User: What chemical problem does this site pose for a nanobody?

Expert: The target, an HTH araC/xylS-type domain-containing protein from Pseudomonadota, presents helices and strands where greasy side chains lie close to charged ones. A binder has to cover the former without stranding the latter away from water. All structures and outcomes here are computed, not measured.

User: Here are the sequences, each numbered sequentially rather than by an antibody scheme.

Target: MIRFINCFRRRADVSPEEFRRHWSDPQFAALVERIVKATGAKRSTRNLSLQLPDINERLMQERGQEEPFDAVLEYWWDNARDLMAALGSPEGEKLLAEMRRLQESFVDFPRSRAFFTEAN

Starting nanobody: QVQLVESGGGLAQAGGSLRLSCAASGRIPSSTIFAWFRQPPGKEREFVAAGDFGAGSTYYADSVKGRFTISRDNAKNTVYLQMNSLKPEDTAVYYCAAIELYPPDGRMFRNYWGQGTQVTVSS

Computed backbone of the complex, before any changes:
């Protein structure tokens, strides 16, 4: 099982409530579904971080960590070969460009992180 | 911008071999995966092989595994596809791709494609 994990931070000029409104917008959910179909992903998940300011501050101080991410988006493929085929999808690339444009208004890209993982 | 130029296509006999080359130029991000895709006549483009040469990992479609080998010459910024034991079913336009994983702008990937090179395998 291969996952693409994208951890987002909100822009400094975007409140947590405004970020949540963008994250929950049906246009965003619909675009995720179109990306899933175009890339052959088996699953996607979209999760908001809980607003736990006291716990978050304690973790930052005790562990030397930065602020937690505001949300996480995942796409899943069965194996690395399916992922490689997905990376060659022209429609997938087009839709990901649309996703980036959608996210520009509420995501701080330089402070966000993304990576691939492999289960086992 | 990454620019890709394929070469080495042509006519081969079944059981024969060909070596495709993909010369890459421009700024190549360290997160780049190089891949070969092909489009058989009347069919959609399909995955052939990929290399994450920074990690030392290679991946192959089942139809070519054991017959085709992807490799890279870092000094020349050139990616190769060695195609052995060719079959008529390997007839296609072969495309080189450079796939930038998670560019700084937050998208999952960005592709750069070559123009393609024709491979024809006769019986």
């Amino acid at each position: 099982m291969i996952r693409f994990i994208n951890c987002f931070r909100r822009r400094a000029d975007v409140s947590p409530e405004e970020f949540r409104r963008h994250w929950s917008d049906p246009q965003f959910a619909a675009l995720v579904e179109r990306i899933v179909k175009a890339t052959g992903a088996k699953r996607s998940t979209r999760n908001l971080s809980l607003q736990l300011p006291d716990i978050n501050e304690r973790l930052m101080q005790e562990r030397g960590q930065e602020e937690p991410f505001d949300a996480v988006l995942e796409y899943w493929w069965d194996n690395a070969r399916d992922l490689m085929a997905a990376l060659g999808s022209p429609e997938g690339e087009k839709l990901l460009a649309e996703m980036r444009r959608l996210q520009e208004s509420f995501v701080d890209f330089p402070r966000s992180r993304a990576f691939f993982t492999e289960a086992n | 911008q990454v620019q890709l130029v394929e070469s080495g296509g042509g006519l081969a006999q079944a059981g024969g071999s060909l070596r495709l080359s993909c010369a890459a130029s421009g700024r190549i991000p360290s997160s780049t995966i190089f891949a070969w895709f092909r489009q058989p006549p009347g069919k959609e483009r399909e995955f052939v092989a990929a290399g994450d040469f920074g990690a030392g990992s290679t991946y192959y479609a089942d139809s070519v595994k054991g017959r085709f080998t992807i490799s890279r010459d870092n000094a020349k910024n050139t990616v190769y596809l060695q195609m052995n034991s060719l079959k008529p079913e390997d007839t296609a336009v072969y495309y080189c791709a450079a796939i930038e994983l998670y560019p700084p702008d937050g998208r999952m990937f960005r592709n750069y494609w070559g123009q393609g090179t024709q491979v024809t395998v006769s019986s």

Is N111->T, in the binder's CDR3, a predicted improvement or a regression?

Expert: An improvement, so it becomes the running best. Like asparagine, threonine hydrogen-bonds to the backbone of target L87 and, through its own backbone, to target E93. It gives up packing on E93, so the contacts don't explain the gain.

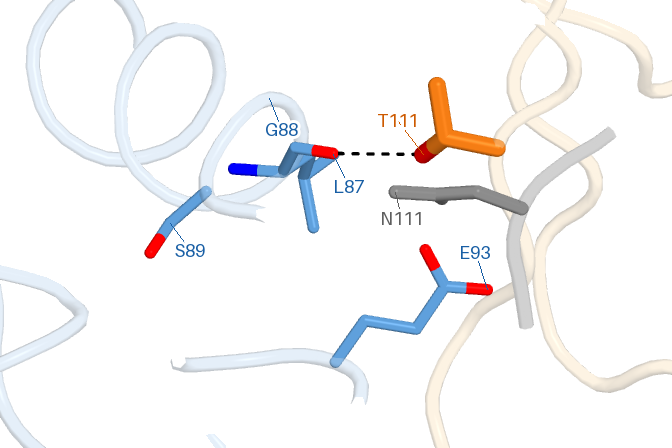
N111->T beside target L87 and E93, with the old side chain gray, the new one orange and target residues blue. Only one of the repeated predictions is pictured each time, with dashes for its possible hydrogen bonds; the text counts only contacts that most of the models share.

User: Would one anticipate weaker binding than the running best from Y102->K with T111->L, both in CDR3?

Expert: Yes, far weaker; the complex has no reliable predicted arrangement. Binder Y102 lies against target F4, A114 and F116 and hydrogen-bonds to F116's backbone. Lysine brings charge to that greasy patch, while leucine lacks threonine's hydroxyl. Either could be responsible.

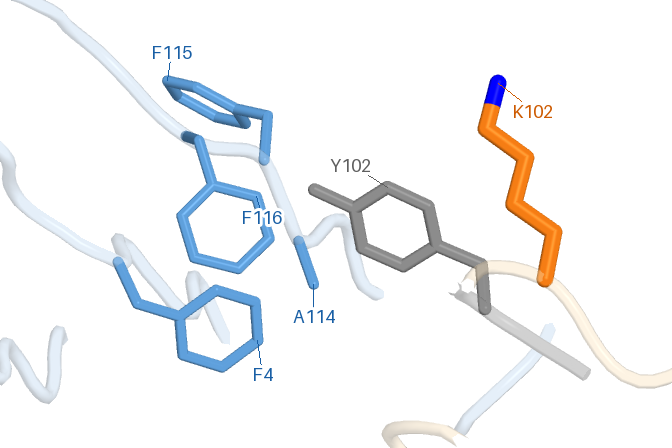
Y102->K, laid onto the earlier design's pose, near target F4, A114 and F116.

User: Is predicted binding better after R107->M and R110->I in CDR3, or not?

Expert: Not. It's worse. Binder R107 only grazes target E93, A97 and R100, whereas methionine settles against target L96 and A97. Position 110 brushes E93 either way, and binder Y102 loses contact with target F4. Removing two positive charges near a glutamate may cost more than the new packing repays.

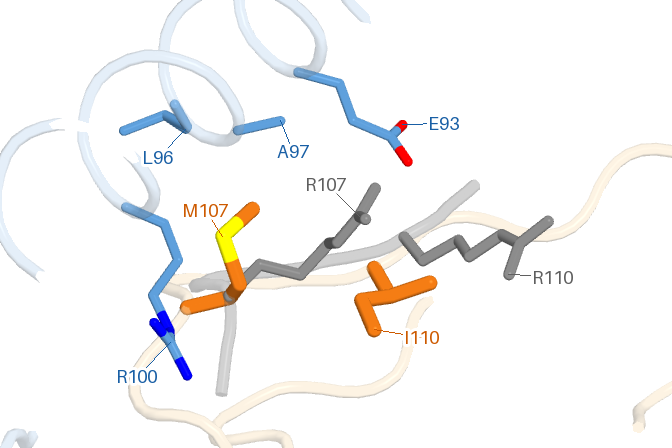
R107->M and R110->I near target E93, L96, A97 and R100.

User: In the same loop, does L101->F with R110->K come out as an improvement or a regression?

Expert: A large predicted regression. Phenylalanine keeps leucine's contact with target L87 and adds target F116, and lysine forms a salt bridge with target E93, which arginine hardly reaches. But binder Y102 loses both its packing and its hydrogen bond with F116. The new ring may displace its neighbour, though neither change is tested alone.

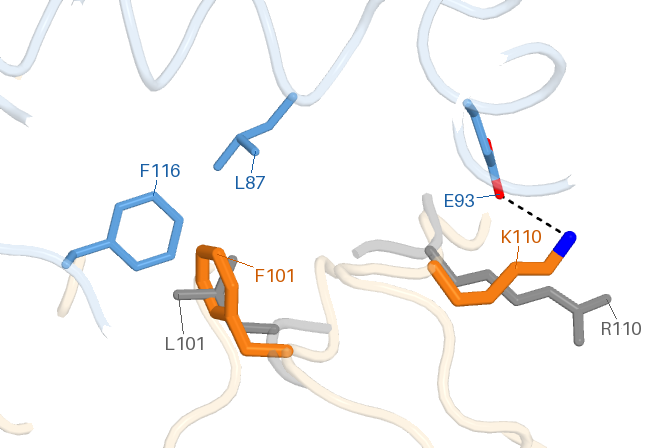
L101->F and R110->K near target L87, E93 and F116.

User: Is the mutant with L101->Y and F109->Y, also in CDR3, predicted to bind less well?

Expert: Yes, much weaker binding is expected, with no dependable placement on the target. In the running best, both binder residues touch target L87, and F109 also meets target E93 and L96. Crowding at 101 or a buried hydroxyl at either position could explain it.

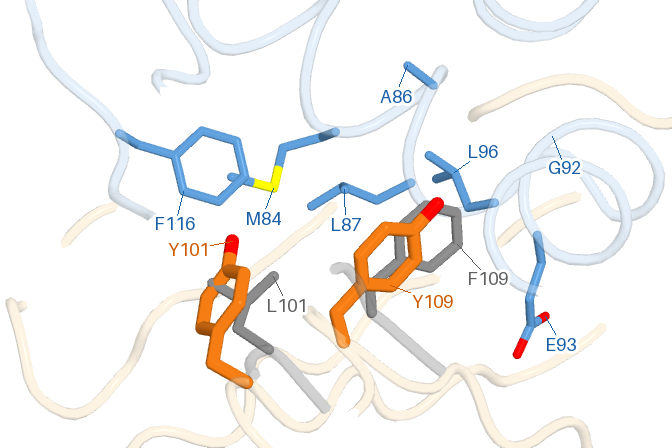
L101->Y and F109->Y near target L87, E93, L96 and F116.

User: Is modelled binding better with the CDR3 changes I99->L and D105->P?

Expert: No, far worse, and the docking is uncertain. Binder I99 rests on target L87, and the backbone of binder D105 hydrogen-bonds to target R100. Leucine branches differently and proline restricts the backbone, so either might disturb the loop's fit.

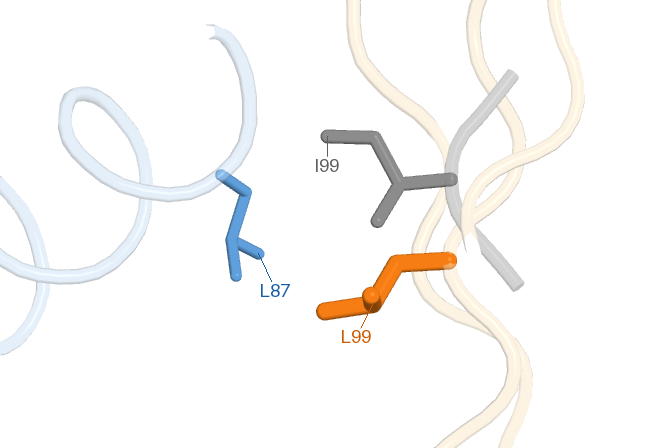
I99->L beside target L87.

User: What about I33->F in CDR1: improvement or regression?

Expert: A predicted regression. Both side chains lean on target M84, so the contacts offer no clear cause. The ring finds no additional partner and may simply fit less well.

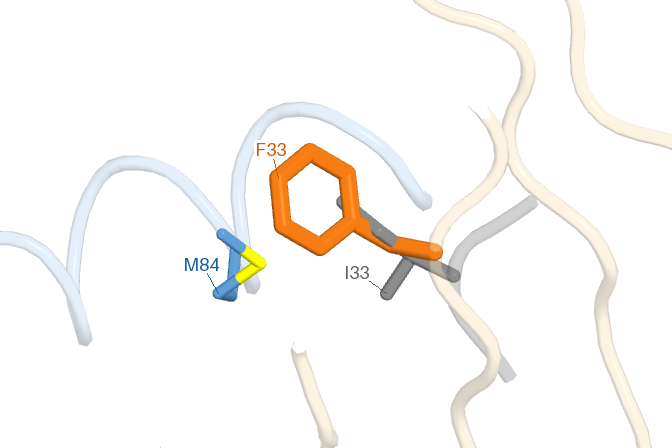
I33->F beside target M84.

User: Would one expect G106->E with T111->Y, back in CDR3, to weaken binding?

Expert: Yes, greatly; no convincing complex emerges. Binder G106 just skims target R100, and T111 hydrogen-bonds to target L87 and E93. Glutamate might seem suited to an arginine, but the loop may need glycine's flexibility, or tyrosine may be too bulky against the target's helix.

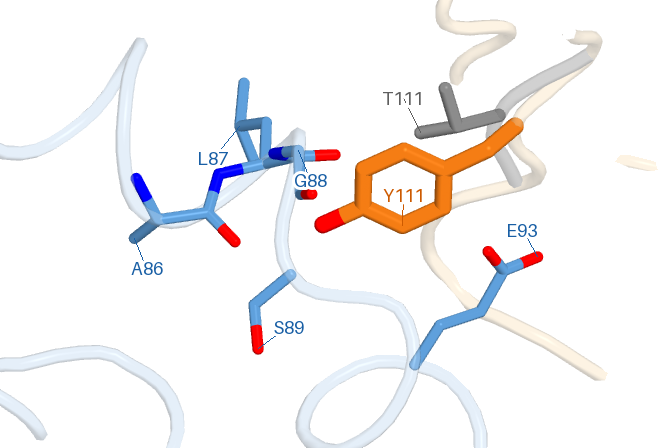
T111->Y, laid onto the earlier design's pose, near target L87, G88 and E93.

User: Is predicted binding better after Y102->S alone?

Expert: No, it's worse. Tyrosine's packing on target F4, A114 and F116 and its hydrogen bond give way to glancing contacts. Serine keeps a hydroxyl but is short, which suggests that the ring is what this patch rewards.

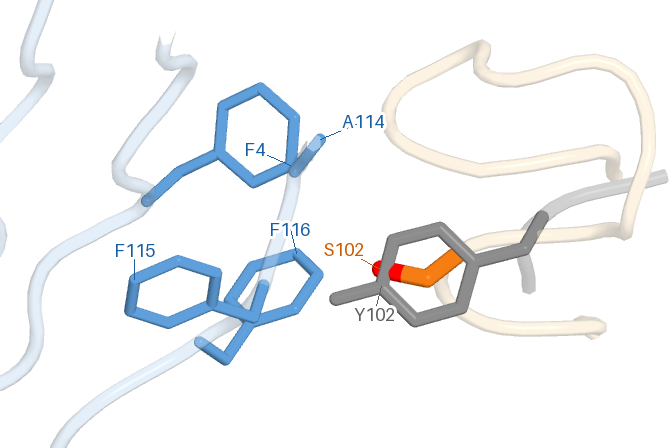
Y102->S near target F4, A114, F115 and F116.

User: Is P29->D in CDR1 with M108->F in CDR3 a step forward or back?

Expert: Forward, by the prediction, and both changes join the running best. Position 29 has no consistent target contact before or after. At 108, phenylalanine keeps methionine's contacts with target F4, L96 and F116 but drops target Y75, while binder Y102 loses its hydrogen bond to F116. A rigid ring plausibly suits this aromatic patch, but the pairing leaves the credit unassigned.

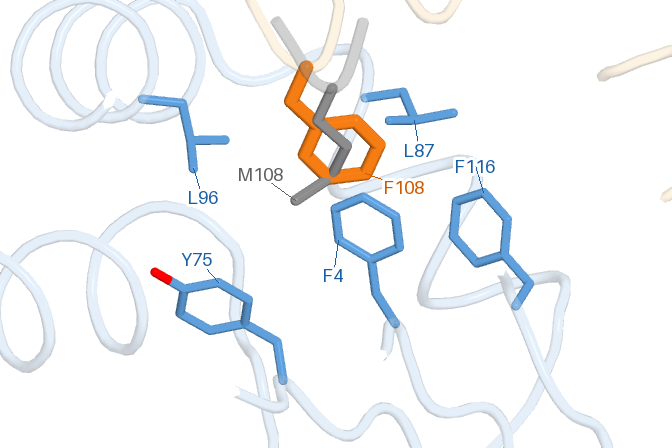
M108->F among target F4, Y75, L96 and F116.

User: Is the Y102->F mutant expected to bind less well than this new running best?

Expert: No; far better binding is predicted, and the change is kept. Tyrosine at this stage packs only on target F4, while phenylalanine reaches both F4 and F116. Binder F109 also gains contact with target G92. With its hydrogen bond already gone, the hydroxyl is probably a burden on this nonpolar surface.

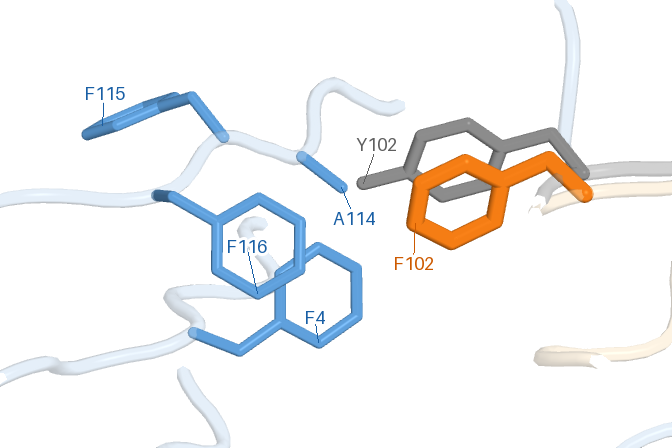
Y102->F near target F4, A114 and F116.

User: Does F108->W make the computed binding better, or not?

Expert: Not. It's worse. Tryptophan holds on to target F4 and L96 but loses F116, and binder R107 no longer lies against target A97. The double ring seems too large to sit as phenylalanine does.

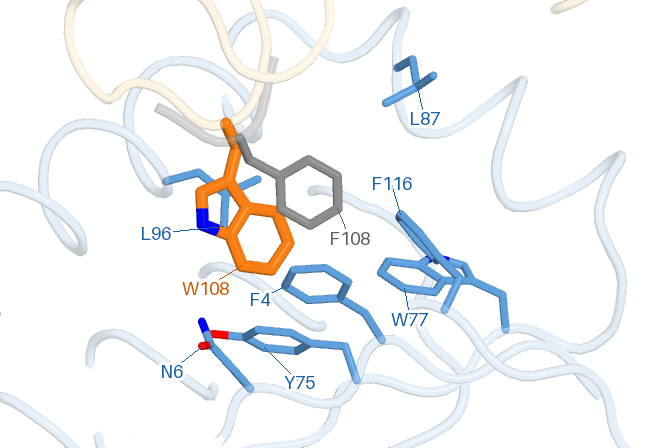
F108->W among target F4, W77, L96 and F116.

User: Is Y59->K in CDR2 with G106->I in CDR3 an improvement or a regression?

Expert: A large predicted regression, without a trustworthy binding mode. Binder Y59 covers target A80 and M84, and G106 now makes a backbone hydrogen bond to target R100. Lysine would put positive charge near target R81, and isoleucine could strain a turn that suits glycine. The two effects can't be separated.

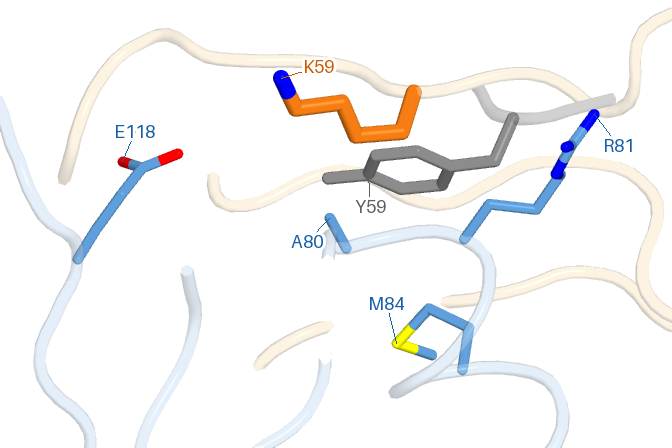
Y59->K near target A80, R81 and M84.

User: Is the mutant with Y59->W and I99->Y predicted to bind less well?

Expert: Yes, far weaker binding is expected, and again the nanobody's position is unresolved. Both changes enlarge binder residues already in contact, Y59 with target A80 and M84, and I99 with target L87. Overcrowding at either spot is a reasonable guess.

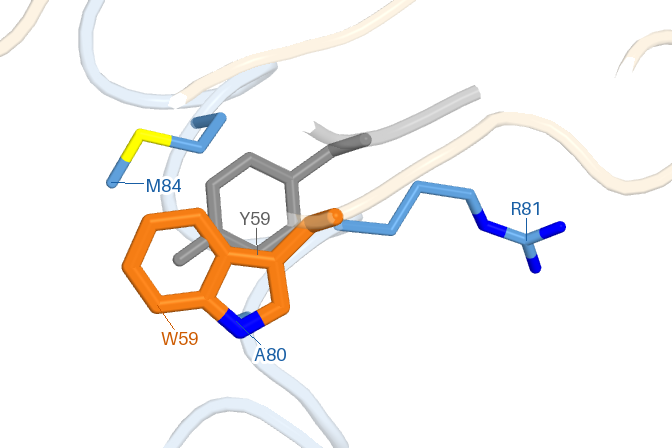
Y59->W near target A80, R81 and M84.

User: Is predicted binding better after F109->S?

Expert: No, much worse. Phenylalanine spans target L87, G92, E93 and L96, whereas serine offers just a hydrogen bond to E93. Binder T111 gains one to E93 too, but the binder's framework residues F37 and F47 lose contact with target A85 and R81, respectively. The polar bonds apparently cannot replace the ring's packing.

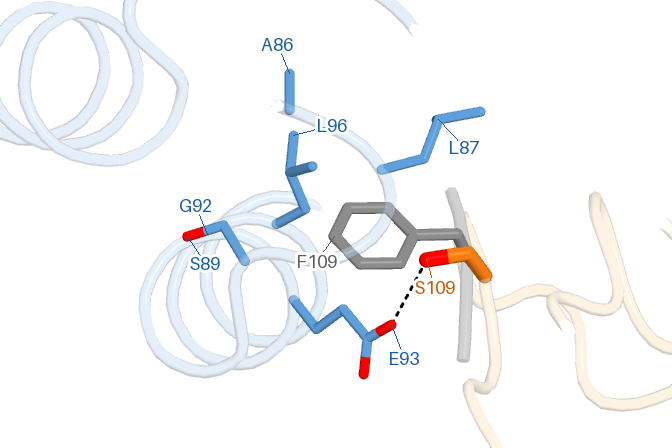
F109->S near target L87, G92, E93 and L96.

User: Which design comes out best overall?

Expert: The one carrying P29->D, Y102->F, M108->F and N111->T. It is predicted to bind far better than the start, with a confidently modelled interface.

Final nanobody: QVQLVESGGGLAQAGGSLRLSCAASGRIDSSTIFAWFRQPPGKEREFVAAGDFGAGSTYYADSVKGRFTISRDNAKNTVYLQMNSLKPEDTAVYYCAAIELFPPDGRFFRTYWGQGTQVTVSS

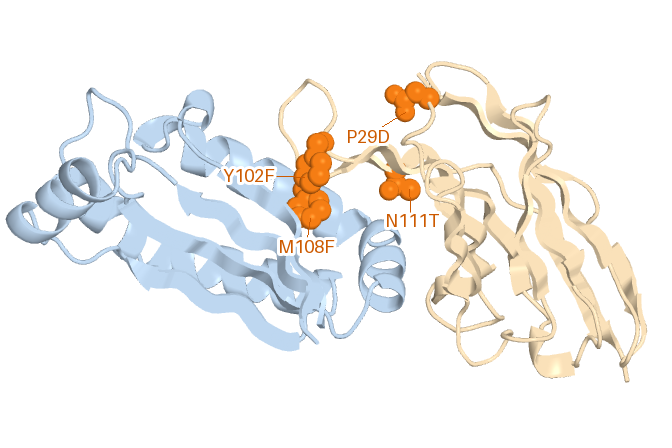
The whole final complex, with the target pale blue, the binder pale orange and side chains that differ from the start as orange spheres.

User: So what does this target want from a binder?

Expert: The predictions favor three phenylalanines in CDR3: binder F102 and F108 against target F4 and F116, and F109 across target L87, G92, E93 and L96. Aliphatic I99 and L101 also cover L87, though both are varied only in paired changes.

Binder I33, F47, A50 and Y59 surround target M84, with isoleucine preferred to phenylalanine at 33, and framework F37 and W113 meet target G88. Among polar contacts, the predictions favor a compact threonine at 111, bonded to the backbone of target L87. The best design also keeps G106's backbone bond to target R100, and salt bridges from binder D62 to target R81 and binder R107 to target E93.

They disfavor serine in place of the rings at 102 and 109, a tyrosine hydroxyl at 102 once F108 is present, and tryptophan at 108. Paired changes give more tentative warnings against extra bulk at 99, 101 and 111, replacing Y59 or G106, and removing both arginines at 107 and 110.